The starting design is a 78-residue helical minibinder that lays its third helix across the target, a DUF4467 domain-containing protein from Bacillaceae.

Target: MKISVFLIISSLLFIYGCENQKEVDQKKYDNRINQVITQENIRLQKENAVADDEIQKREDTGIVVYSNGEVIELMYEVDSSKKIEVLYVFNKKKDQYEWVPVHSAKYNKITGQLKDHEYIENLGVK

Starting design: DDERNRIIREILEDFAEEYYKKNGRYPDQLTEDDAEDLLKKFKKVINGDDDDDDDDYYYQYYDLFYIYYAKLLKKLRQ

Modelled complex:
Amino acid sequence: MKISVFLIISSLLFIYGCENQKEVDQKKYDNRINQVITQENIRLQKENAVADDEIQKREDTGIVVYSNGEVIELMYEVDSSKKIEVLYVFNKKKDQYEWVPVHSAKYNKITGQLKDHEYIENLGVK
Amino acid sequence: DDERNRIIREILEDFAEEYYKKNGRYPDQLTEDDAEDLLKKFKKVINGDDDDDDDDYYYQYYDLFYIYYAKLLKKLRQ
Repeated sequence: MKISVFLIISSLLFIYGCENQKEVDQKKYDNRINQVITQENIRLQKENAVADDEIQKREDTGIVVYSNGEVIELMYEVDSSKKIEVLYVFNKKKDQYEWVPVHSAKYNKITGQLKDHEYIENLGVK
Repeated sequence: DDERNRIIREILEDFAEEYYKKNGRYPDQLTEDDAEDLLKKFKKVINGDDDDDDDDYYYQYYDLFYIYYAKLLKKLRQ
């Protein structure tokens, strides 16, 4: 009896540990991801690039987090035929994320220096 | 800004009209080469013929060409 209870507890700890890592990473970056999606929607609205009822929702957005949350990439579709990729980089002095235009020199420098991702969400974006 | 957006829309309208004249239809989307060419055209409209300017600044408008073309195409197809 005691050996069986010990084996069950050990198995639960192992399963809980493996499954919990995704939840820990999601919780770690959740607020930063939501902030970046909000900033992207503000950017699109300022450019009159979205209709009033066409804001980008998190469930429709591919997300990749790098560099302990300091770099966040978003991917979403425009009119089902073109994927837009945007990069946000945390500015520690201003305590906020800043948009970095694709193909810019800064974009190329940052993306050329990135290591493996730390968190991925929704990469099968519609 | 309204003037910048107007220039982008005019560039896209001219592109779509020329494409239609050649192909008998509007393109379903901009290619990357098309977007780069249109961005260079936008740069020339803003700065004239001065090729010394940093292209890097203009990449902030790159996404807008794709987004505005999707809107234009919707209008053109009714």

Along that helix, binder Tyr59 and Tyr62 meet target His103, Asp63 and Tyr66 lie against target Ile84, and Leu64 and Ile67 cover target Glu47, Ala49 and Val78. All structures and outcomes here are computed, with each mutation judged from a modelled interface rather than measured. Every step mutates the binder and is compared with the current lead.

## Step 1: Position 70

What does Ala70Leu do in the third helix?

Prediction: It is computed to be unfavorable. Alanine rests against target Asp79, whereas leucine touches target Val78 instead. That hydrophobic pairing looks reasonable, so the contacts do not explain the loss.

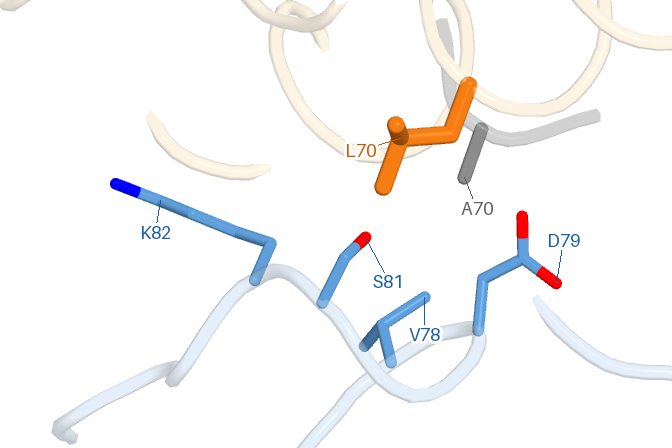
Ala70Leu near target Val78, Asp79 and Lys82, with the old side chain gray, the new one orange and target residues blue. In every panel, a dashed line is a polar contact in that particular model; some don't hold up in repeat predictions, and the text doesn't count them.

## Step 2: Positions 60 and 64

How do Gln60Leu and Leu64Tyr fare together?

Prediction: Predicted affinity falls sharply. In the lead, Gln60 lies against target Trp99 and Leu64 against target Glu47. The variant cannot be placed reliably on the target, and neither mutation can be singled out.

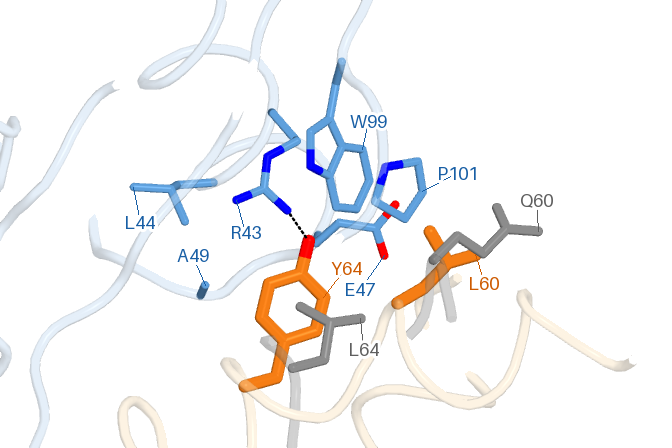
Gln60Leu and Leu64Tyr with target Arg43, Glu47 and Trp99.

## Step 3: Position 63

What follows from Asp63Asn, midway along the third helix?

Prediction: The mutation is predicted to be beneficial and enters the lead. Aspartate forms a salt bridge with target Arg43. Asparagine gives that up, stays against target Ile84 and hydrogen-bonds to the backbone of target Glu85, while binder Gln29 gains a hydrogen bond to target Ser81. A neutral amide, able to donate as well as accept hydrogen bonds, probably suits this strand better.

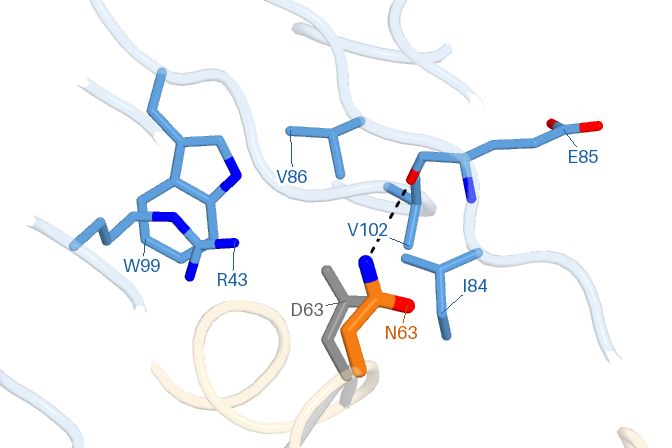
Asp63Asn with target Arg43, Ile84 and Glu85.

## Step 4: Position 73

Does Leu73Met, late in the third helix, matter?

Prediction: It is predicted to be neutral and is not kept. Neither side chain makes lasting contact with the target, although binder Tyr66 loses touch with target Ile84.

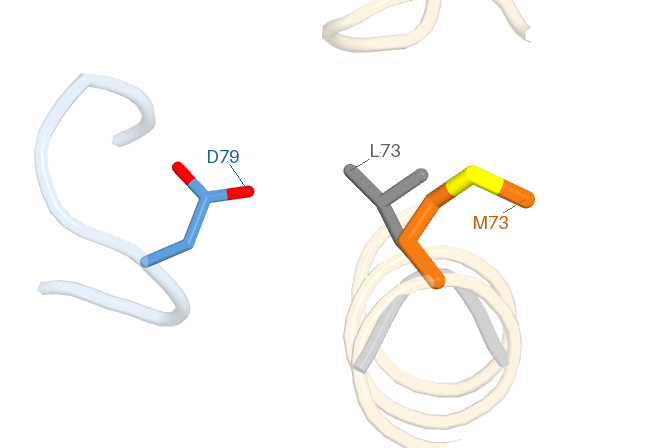
Leu73Met with target Asp79.

## Step 5: Position 63

What happens with Asn63Met?

Prediction: By the model, the variant is much less likely to bind. Methionine touches target Ile84 and Val102 but cannot keep the hydrogen bond to the Glu85 backbone. Binder Gln29 and Tyr66 lose contacts with target Ser81 and Ile84, though binder Lys71 gains a salt bridge to target Asp79. The backbone bond appears worth more than added hydrophobic surface.

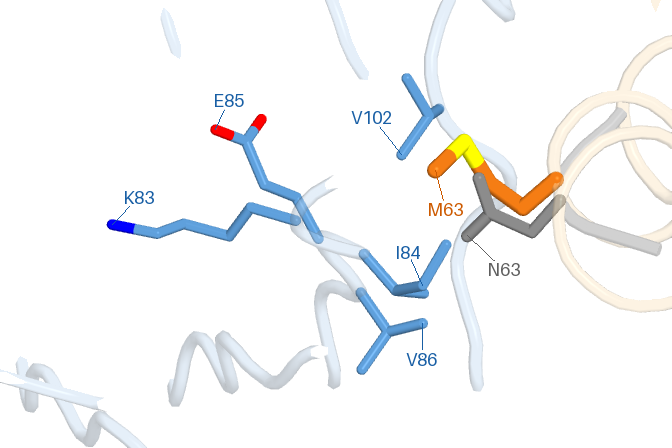
Asn63Met with target Ile84, Glu85 and Val102.

## Step 6: Positions 64 and 67

What comes of pairing Leu64Tyr with Ile67Pro?

Prediction: The pair is computed to be strongly unfavorable. The lead's Leu64 and Ile67 cover target Glu47 and Ala49, but the variant has no dependable binding position. Proline may disrupt the helix, though tyrosine could also be responsible.

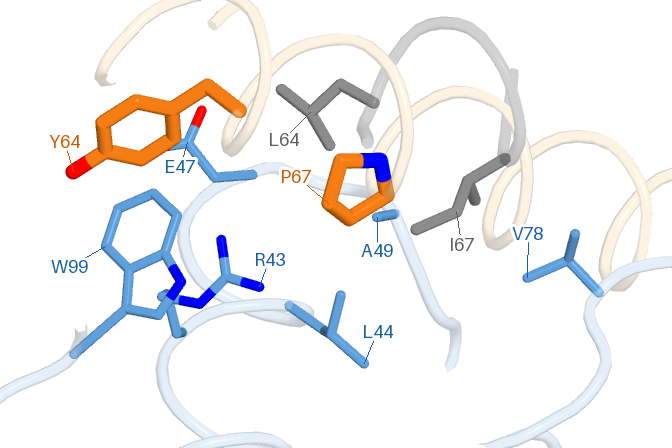
Leu64Tyr and Ile67Pro, laid onto the earlier design's pose, with target Glu47, Ala49 and Val78.

## Step 7: Positions 9 and 64

How does the binder respond to Arg9Gly and Leu64Val?

Prediction: Predicted affinity drops steeply. Position 9, in the first helix, stays clear of the target, and the shorter valine only grazes target Glu47. Binder Asn5 loses its hydrogen bond to the Glu47 backbone, and binder Lys71 trades a salt bridge with target Glu54 for a bond to the target's Asn48 backbone. Poorer packing or a helix loosened by glycine could each contribute.

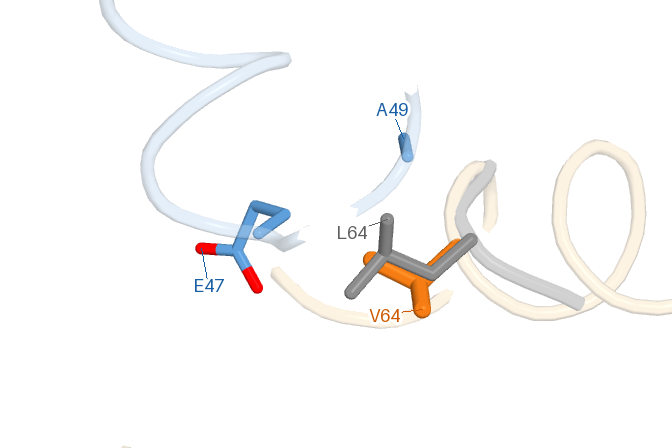
Leu64Val with target Glu47 and Ala49.

## Step 8: Position 36

What does Glu36Phe do in the second helix?

Prediction: It is computed to be favorable and joins the lead. Glutamate hardly reaches target His103, while phenylalanine settles against it, plausibly because an aromatic face suits the histidine ring. Binder Tyr59 also gains contact with target Ser104, though binder Asn5 loses its bond to the target's Glu47 backbone.

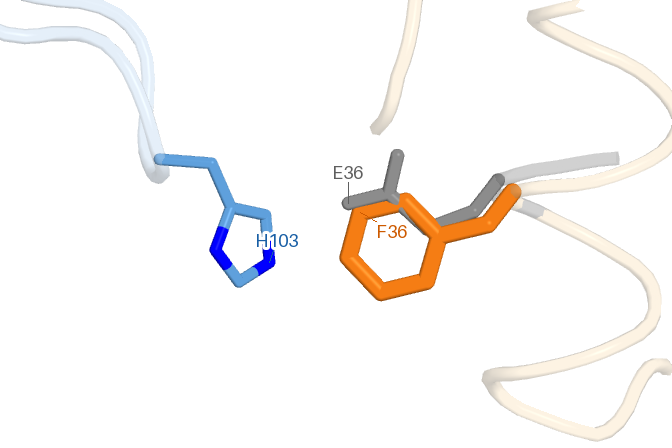
Glu36Phe with target His103.

## Step 9: Positions 1 and 9

Do Asp1Ala and Arg9Lys make a difference?

Prediction: Predicted affinity holds level, and the lead stands. Position 1 is away from the interface. Arg9 only brushes target Glu47 and Asn48, so little seems lost when lysine falls short of them.

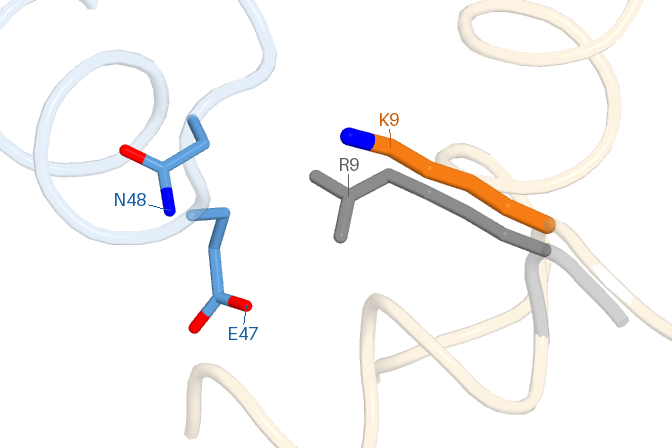
Arg9Lys with target Glu47 and Asn48.

## Step 10: Position 67

What is the effect of Ile67Trp?

Prediction: The mutation is predicted to be neutral and is left behind. Isoleucine touches target Ala49 and Val78, and tryptophan extends that reach to Leu44, Val50, Tyr76 and Ile84. Binder Lys71 again swaps target Glu54 for the Asn48 backbone, and binder Asn5 loses a hydrogen bond to target Glu47. These losses may offset the wider hydrophobic contact.

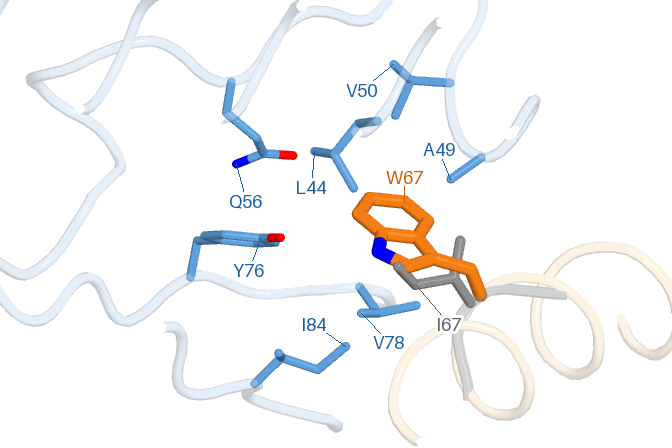
Ile67Trp with target Leu44, Ala49, Val50, Tyr76, Val78 and Ile84.

## Step 11: Positions 29 and 70

How do Gln29Lys and Ala70Tyr fare?

Prediction: The variant is about as likely to bind, by the model, and is not adopted. Loop position 29 only skims the target either way. Alanine touches target Val78 and Asp79, while tyrosine touches Asp79 and Lys82. Bulk alone therefore seems a poor explanation for the earlier leucine result.

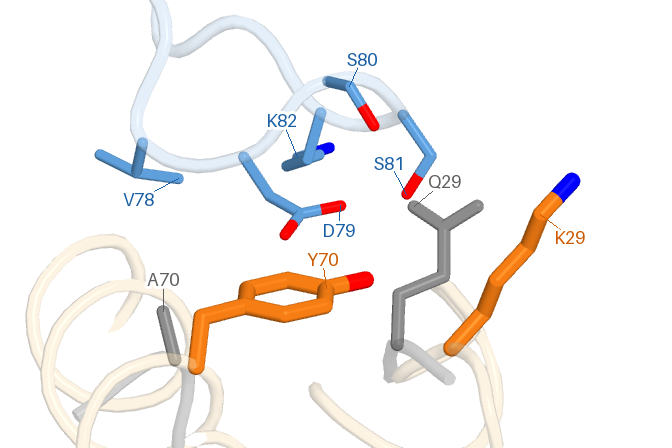
Gln29Lys and Ala70Tyr with target Val78, Asp79, Ser81 and Lys82.

## Step 12: Positions 64 and 70

What follows from Leu64Pro with Ala70Asp?

Prediction: Together they are predicted to be severely deleterious, and the model finds no trustworthy arrangement of the complex. Proline may distort the helix where leucine meets target Glu47, and aspartate may repel target Asp79. Their effects cannot be separated.

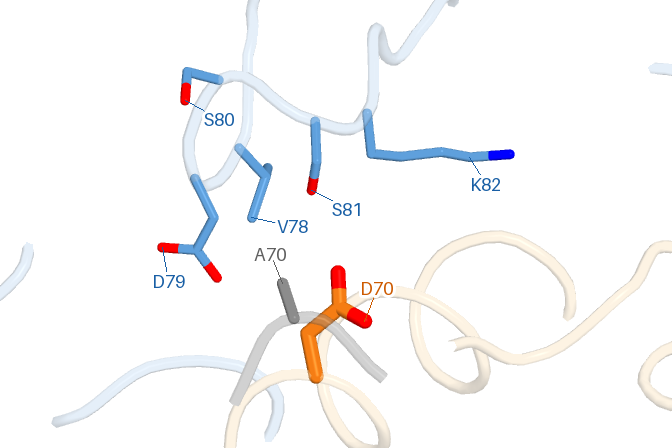
Ala70Asp with target Val78, Asp79 and Lys82.

## Step 13: Position 74

What does Lys74Arg do near the end of the third helix?

Prediction: Predicted affinity is essentially unchanged, so lysine stays. Arginine turns a glancing contact with target Asp79 into a salt bridge, while binder Asn5 loses its hydrogen bond to target Glu47. A charge pair at the rim may be worth little in competition with water.

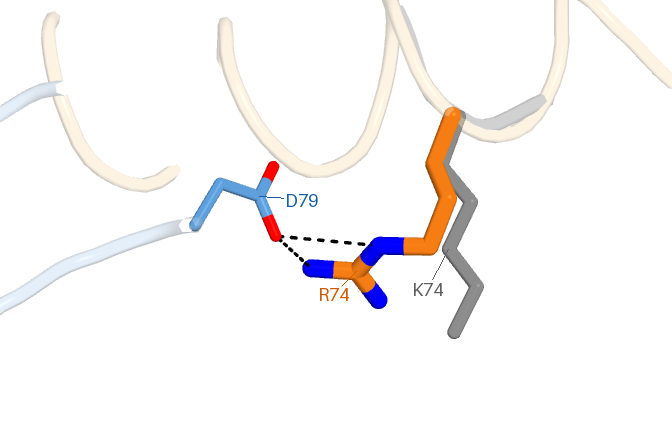
Lys74Arg with target Asp79.

## Step 14: Positions 9 and 64

What happens when Arg9Lys accompanies Leu64Phe?

Prediction: The combination is computed to be unfavorable. Lysine drops the faint contacts with target Glu47 and Asn48. Phenylalanine keeps leucine's contact with Glu47 and adds target Ala49, and binder Asn5 gains a bond to the Glu47 backbone. These gains leave the decline unexplained.

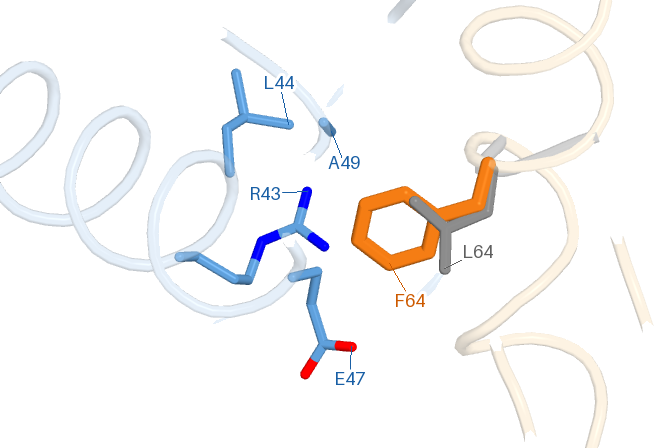
Leu64Phe with target Arg43, Leu44, Glu47 and Ala49.

## Step 15: Position 64

And Leu64Phe alone?

Prediction: Predicted affinity falls again, with the same added contacts, so phenylalanine is enough to cause a loss. Every replacement of Leu64 has fared worse, although only this one is isolated. Leucine's shape may simply fit best beside the target helix carrying Glu47.

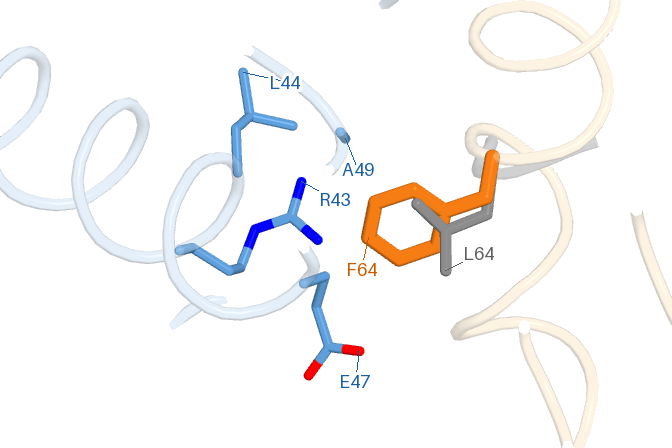
Leu64Phe beside target Glu47 and Ala49.

## Step 16: Positions 5 and 37

What do Asn5Gln and Asp37Asn bring?

Prediction: Predicted affinity rises, and both enter the lead. In the first helix, Asn5 hydrogen-bonds to target Glu47, whereas the longer glutamine lies against Glu47 and Asn48 and hydrogen-bonds to Asn48. Position 37, in the second helix, has no lasting target contact but sheds a negative charge. Either mutation could contribute.

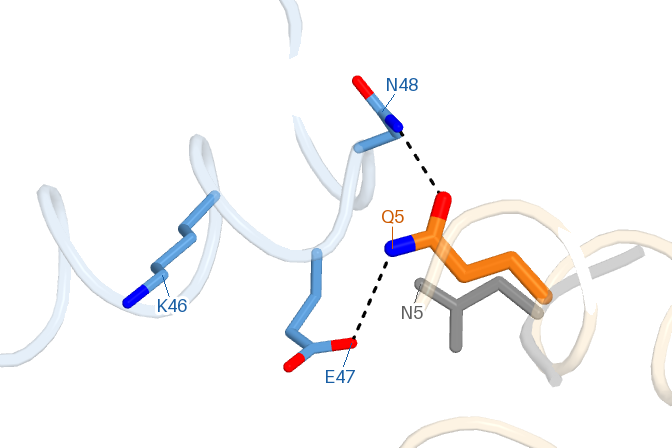
Asn5Gln with target Lys46, Glu47 and Asn48.

## Step 17: Positions 4 and 29

How do Arg4Tyr and Gln29Thr fare?

Prediction: The pair is predicted to be neutral and is not retained. In the current lead, Arg4 no longer holds its starting salt bridge to target Glu47, and tyrosine also stays off the target. Threonine, like glutamine, only grazes the region around target Ser81 and Lys82.

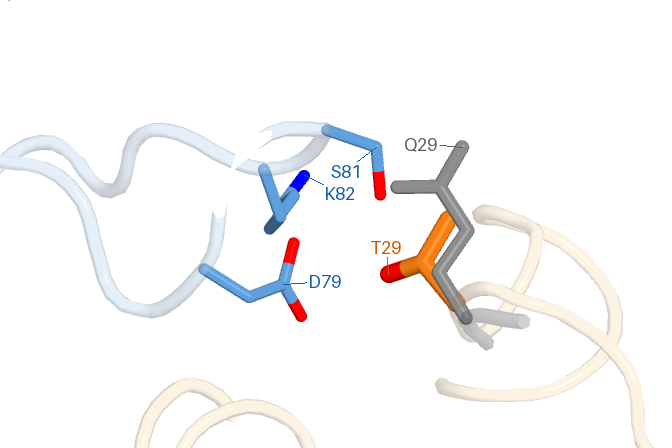
Gln29Thr with target Asp79, Ser81 and Lys82.

## What the target wants

The best design carries Asn5Gln, Glu36Phe, Asp37Asn and Asp63Asn. It is predicted to bind far better than the start, with a confidently modelled interface.

Final design: DDERQRIIREILEDFAEEYYKKNGRYPDQLTEDDAFNLLKKFKKVINGDDDDDDDDYYYQYYNLFYIYYAKLLKKLRQ

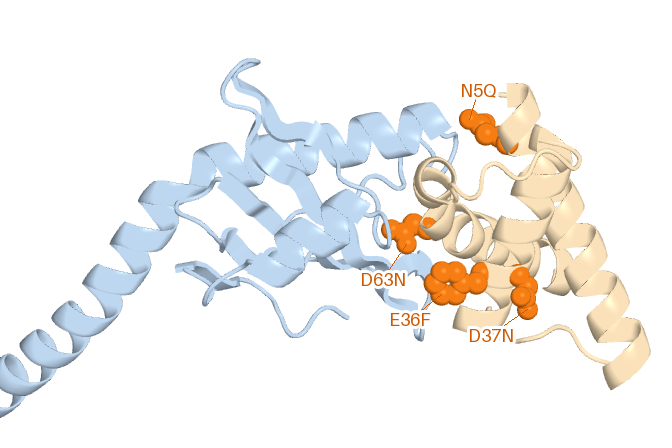
The final complex, with the target pale blue, the binder pale orange and side chains that differ from the start as orange spheres.

The predictions favor a third helix that carries most of the interface. They prefer a neutral amide at binder position 63, bonded to the target's Glu85 backbone, and leucine at 64 against target Glu47. Position 67 accepts isoleucine or tryptophan on the hydrophobic patch around target Ala49 and Val78. Aromatic Phe36, Tyr59 and Tyr62 gather around target His103, and Gln5, introduced together with Asn37, reaches target Asn48.

Binder Asp56 and Tyr68 bond to the target backbone, Gln60 meets target Trp99, Tyr66 lies against target Lys82 and Ile84, and Lys71 pairs with target Glu54, though none is tested alone.

The predictions argue against methionine at 63, replacing Leu64, leucine at 70 and, less directly, proline in the third helix. Extra contact alone, whether from a larger ring at 67 or a salt bridge at the rim, brings no computed gain.